# Side-chain replacements in a minibinder against an HTH-type transcriptional regulator

The target was an HTH-type transcriptional regulator: MKLAEAKAQFIQTWGSLATQWGINKTMAQIHALLLITPNPLSQDDLMEELSISRGNANMNIRELIDWGLVDRVIIPGERKEFFLAEKDIWKVARQIVKERKKRELEPLNKVLEQLQDVEGDKRNAEVKAFTETIGNIRKFTGQADKSLDTLIRADENWFWGSLIKMIK

The starting minibinder was: SDAEEVFEALIELAKENPAAGFDAFIRLALMIAQVSNIAKDEEPDEEEEEELYREMLKSALKMIEEMREKNQ

All structures and binding effects described here were computed, and none was measured.

## Contacts along the three binder helices

The first candidate, F7R in helix 1, left predicted binding about the same. Binder F7 had rested against target W160 and L163. Arginine kept only W160, while binder F25 gained target A93. The starting design remained the template, the best design so far and the basis for the next candidate.

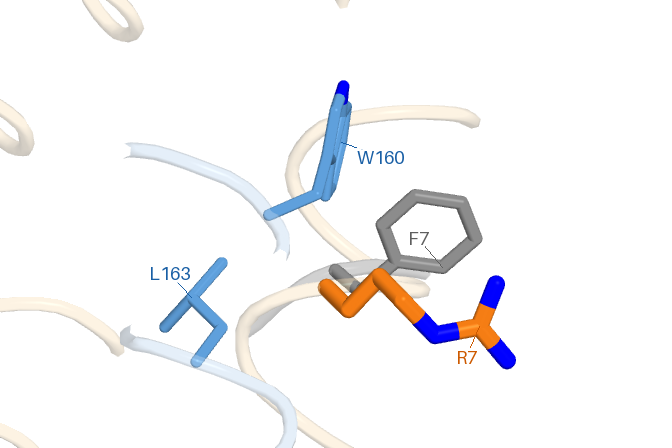
F7R beside target W160 and L163, with the old side chain gray, the new one orange and target residues blue. Dashes in these pictures mark polar contacts in a single prediction; the text goes by what most predictions agree on, which may be fewer bonds.

With L30Y in helix 2, predicted binding was stronger. Leucine had touched target L148 and L151, whereas tyrosine lay against S147 and L148. A ring with a polar tip may suit this border between polar and nonpolar surface. Y30 entered the template.

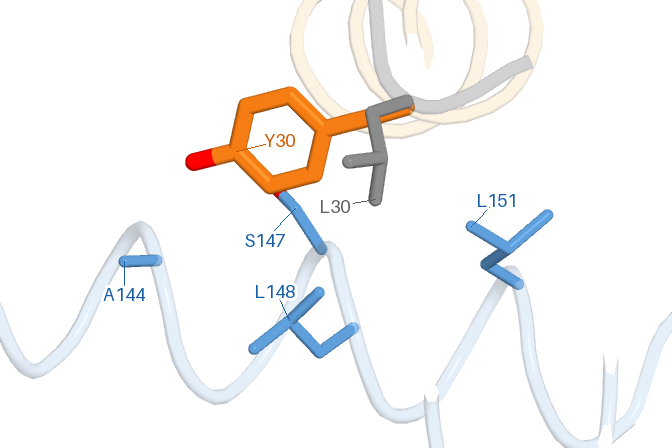
L30Y with target A144, S147, L148 and L151.

E50R in helix 3 was predicted to be harmless, with no real gain. Although E50 had formed a salt bridge with target K168 in the starting design, it had no lasting partner in the template, and arginine found none either. That probably explains why the charge mattered so little. E50 stayed.

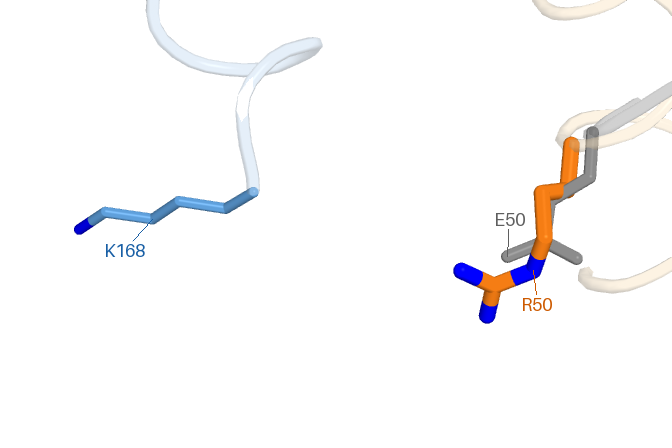
E50R and target K168.

## Around target W14 and W21

D23F, early in helix 2, ranked far lower. Aspartate had lain against target W21, but the candidate could not be placed reliably on the target, so no new contacts were available to explain the drop. The template was unchanged.

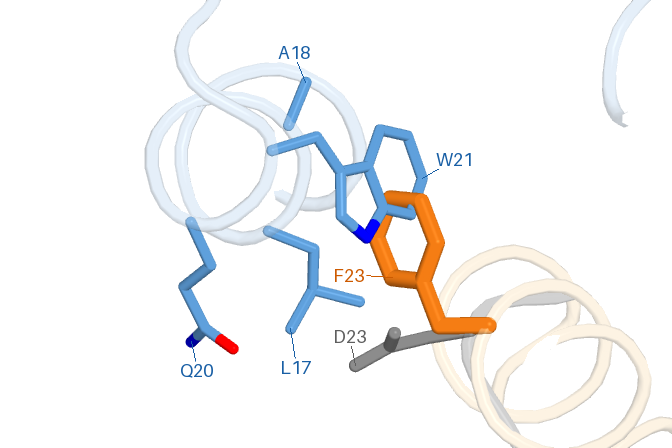
D23F laid onto the template's pose, near target L17, A18, Q20 and W21.

F22P, one position earlier, was predicted to be severely damaging. Binder F22 had sat among target W14, W21, I89, V92, A93 and I96, and no dependable bound arrangement emerged without it. Proline probably left this hydrophobic pocket unfilled and, lacking a backbone NH, may also have disturbed helix 2.

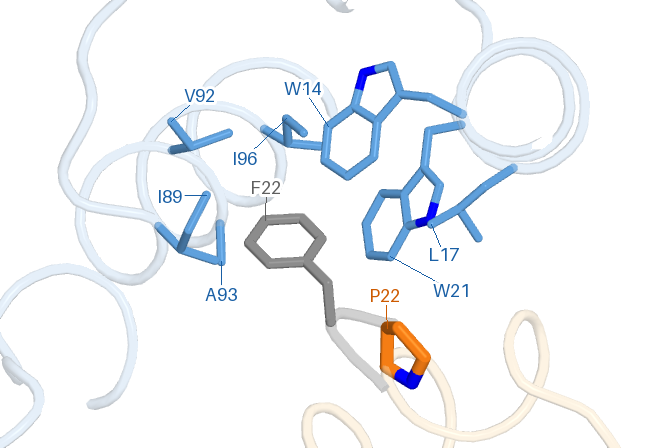
F22P among target W14, W21, I89, V92, A93 and I96.

The candidate D23H/D41L/L57F was less likely to bind, by the model. In helix 2, binder D23 had touched target W21 and D41 had formed a salt bridge with target K146, while L57 in helix 3 had met target M166. Leucine cannot preserve a salt bridge, but the new complex was uncertain and the loss could not be assigned to one replacement.

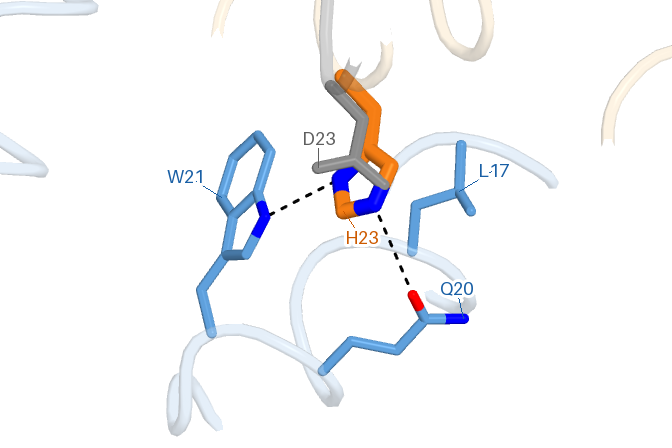
D23H near target L17, Q20 and W21.

The pair D23F/F25L was predicted to be advantageous and became the template. Where aspartate had reached only target W21, F23 spread across W14, L17, A18 and W21, a nonpolar patch suited to an aromatic ring. Nearby in helix 2, L25 kept phenylalanine's contacts with target W90 and F159. Binder N17 gained a hydrogen bond to target T13, and binder A19 exchanged target L17 for F10.

Since D23F alone had ranked far lower on the same template, its effect depended on position 25. The smaller leucine may have let the helix settle so that F23 could fit, though F25L was never tested alone.

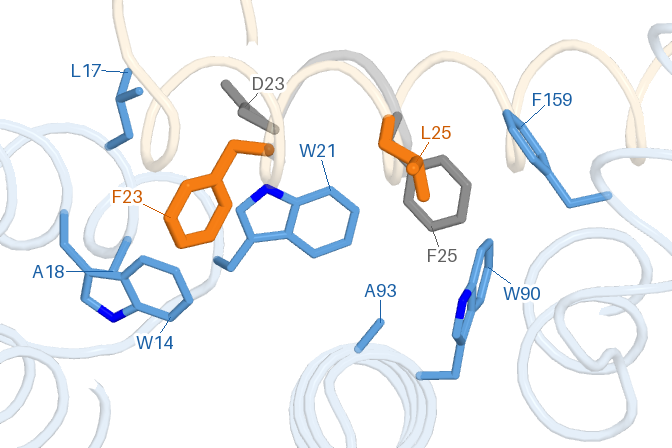
D23F/F25L with target W14, L17, A18, W21, W90 and F159.

## Along the binding face of helix 2

F22Y/I32V made predicted binding much weaker. Y22 kept target W14, I89 and V92 and formed a hydrogen bond to the backbone of target A93, but lost target I96. V32 retained target W158 and M166 but no longer reached F159. Binder E4 and A33 also lost target I167 and W158, respectively. Burying a hydroxyl, shortening a hydrophobic side chain, or both could have been responsible. An added hydrogen bond was no guarantee of a better design.

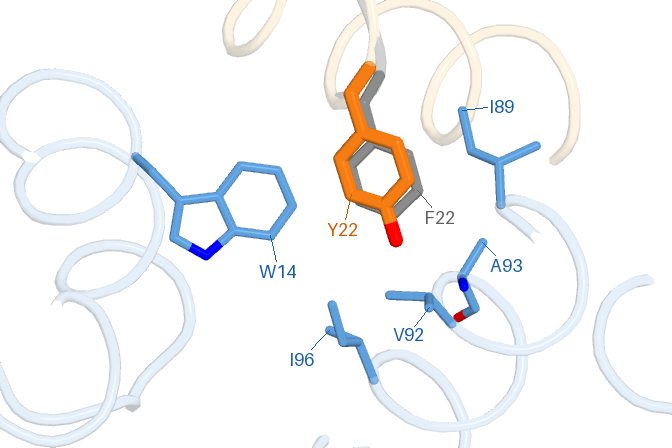
F22Y among target W14, I89, V92, A93 and I96.

I32F ranked lower than the template. The ring kept isoleucine's partners, target W158, F159 and M166, and added S162 and L163. However, binder A33 lost target W158, and binder M67 lost target L17. The extra bulk may have gained local contact at the expense of the fit elsewhere.

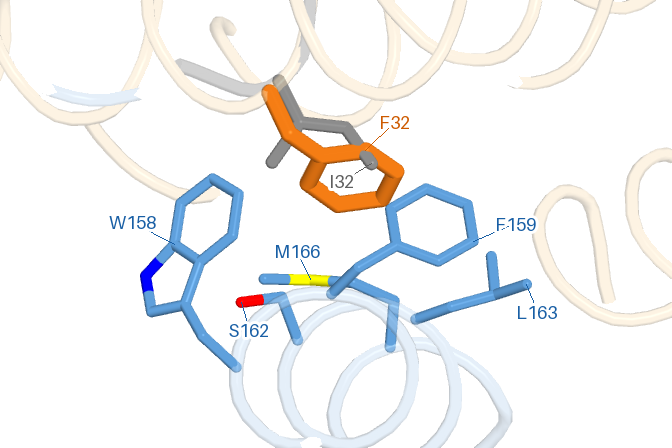
I32F with target W158, F159, S162, L163 and M166.

By the model, A33G/Q34E was far less likely to bind. Binder A33 had nestled against target S147, T150 and W158, while Q34 had only grazed S147. The candidate had no reliable placement. Glycine removes a packing methyl group and tends to loosen helices, but the new negative charge could also have contributed.

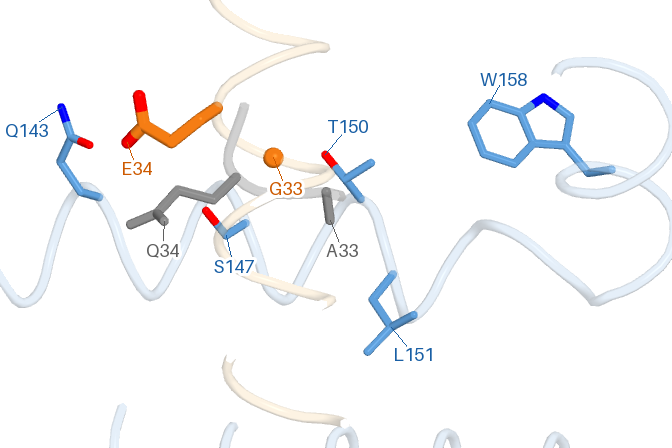
A33G/Q34E near target Q143, S147, T150, L151 and W158.

For E16K/F22I/I26H, predicted binding was far weaker. Binder E16, at the end of helix 1, had only brushed target Q9. F22 had filled its pocket beside target W14, and I26 had touched target W21 and A93. Losing the ring or putting polar histidine on a nonpolar face could be costly, but the replacements were not separated and the modelled complex was too uncertain to interpret.

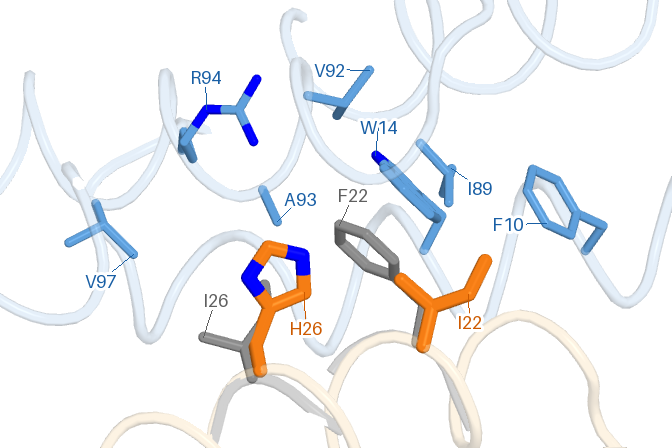
F22I/I26H laid onto the template's pose, near target W14, I89, V92, A93 and V97.

E16D/F23D/Y30L was predicted to be harmful. D16 lost the marginal contact with target Q9. D23 touched target L17 and hydrogen-bonded to W21 but gave up W14 and A18, while L30 kept target S147 and L148 and added L151. Binder N17 lost its hydrogen bond to target T13, A19 returned from target F10 to L17, and F22 regained target W21. Reversing two adopted replacements plausibly undid their benefit, though each one's share was unknown. The template kept F23, L25 and Y30.

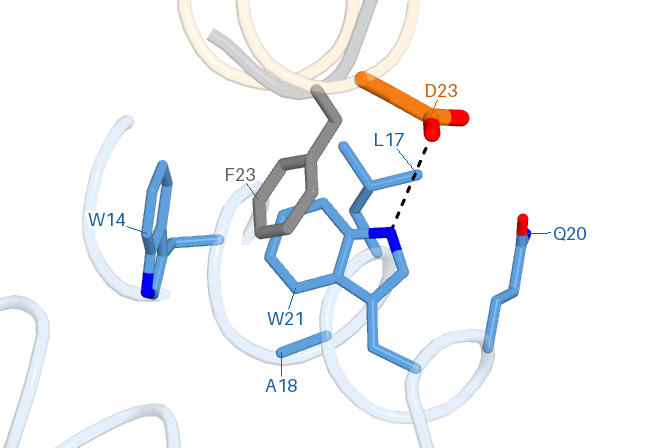
F23D with target W14, L17, A18, Q20 and W21.

## The rim and flanks of the interface

F7R, now made on the template carrying D23F/F25L/L30Y, ranked higher and was carried forward. This time arginine retained both of phenylalanine's partners, target W160 and L163. Binder L10 gained target F159, while N17 lost its hydrogen bond to target T13. Arginine can lay its aliphatic stem against leucine and its charged end against tryptophan. Its earlier neutral result suggests that the benefit depended on the rest of the binder.

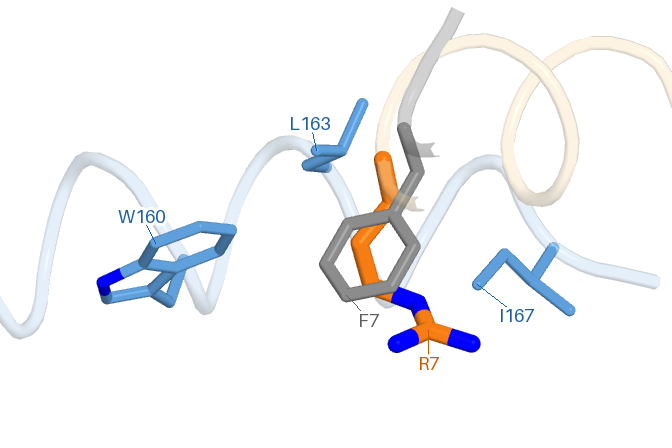
F7R beside target W160, L163 and I167.

K40E, late in helix 2, was predicted to be tolerated, with little change in rank. Lysine had no consistent partner, and glutamate only skimmed target K146. The charges were complementary, but such a glancing contact probably offered little. K40 was retained.

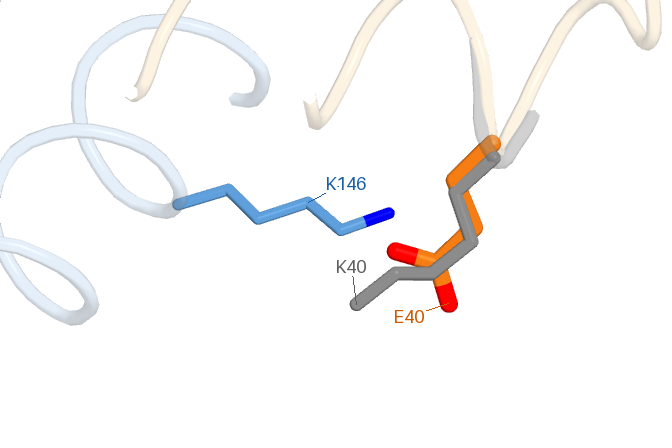
K40E and target K146.

S36M, a helical turn earlier, ranked about level with the template and was not kept. Unlike serine, which had no stable contact, methionine reached target W158. Binder I32 gained target L163, while N17 lost its contact with target T13. These shifts may have offset one another.

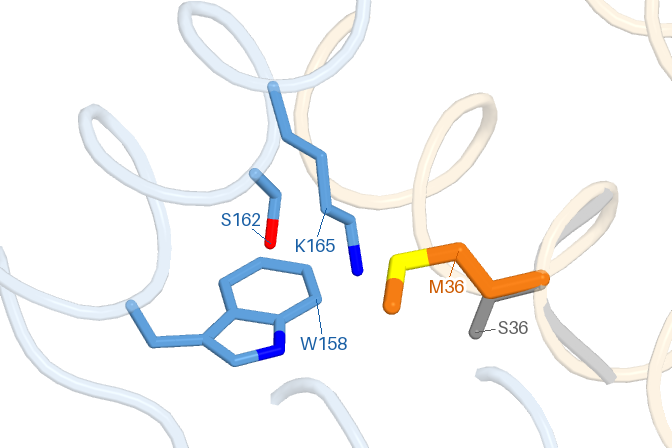
S36M near target W158, S162 and K165.

With I26L/R27S/N37V, all in helix 2, predicted binding was stronger, and the replacements were adopted. L26 touched target W21 and A93 as isoleucine had, and S27, like arginine, only grazed W21. At position 37, a hydrogen bond to target T150 gave way to packing against Q143, K146 and S147, whose carbon portions may suit valine. Binder N17 regained its hydrogen bond to target T13, and F22 lost target V92. No single replacement could be credited.

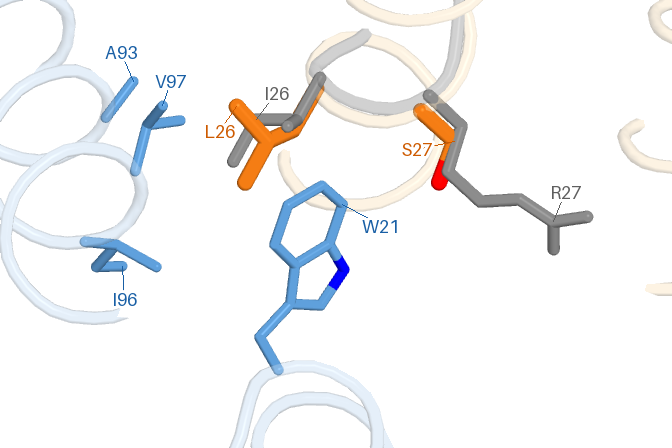
I26L/R27S with target W21, A93, I96 and V97.

## The whole interface

The best design carried F7R/D23F/F25L/I26L/R27S/L30Y/N37V. It ranked far higher than the starting design, and its interface was confidently predicted.

Its sequence was: SDAEEVREALIELAKENPAAGFFALLSLAYMIAQVSVIAKDEEPDEEEEEELYREMLKSALKMIEEMREKNQ

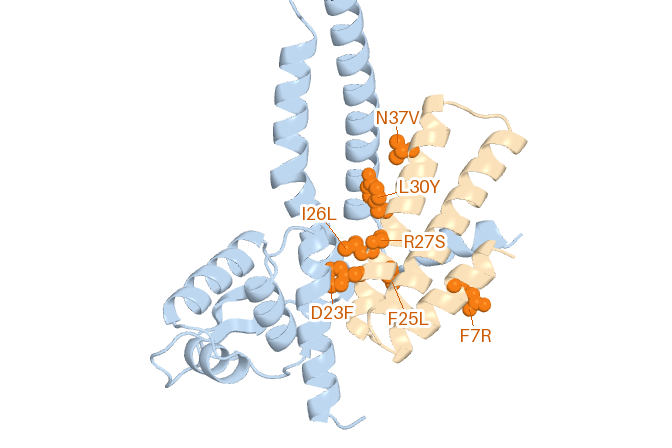
The final complex, with the target pale blue, the binder pale orange and side chains that differ from the start as orange spheres.

The predictions favored a largely hydrophobic face on binder helix 2. At one end, F22 filled the pocket formed by target W14, I89, A93 and I96, with an aliphatic residue beside it at 26. F23 covered the patch from target W14 to W21, but was favored only alongside L25. Farther along, the preferred side chains were tyrosine at 30, medium-sized isoleucine at 32 against target W158, F159 and M166, and small alanine at 33. Toward the edges, the best design placed R7 against target W160, with V37 and the salt-bridging D41 beside target K146.

The predictions argued against proline at binder position 22, phenylalanine at 32, and phenylalanines at both 23 and 25. Combinations containing Y22 with V32, I22 with H26, G33 with E34, or H23 with L41 and F57 were also disfavored, without isolating a cause. Charge reversals at the loosely engaged positions 40 and 50 offered little predicted benefit.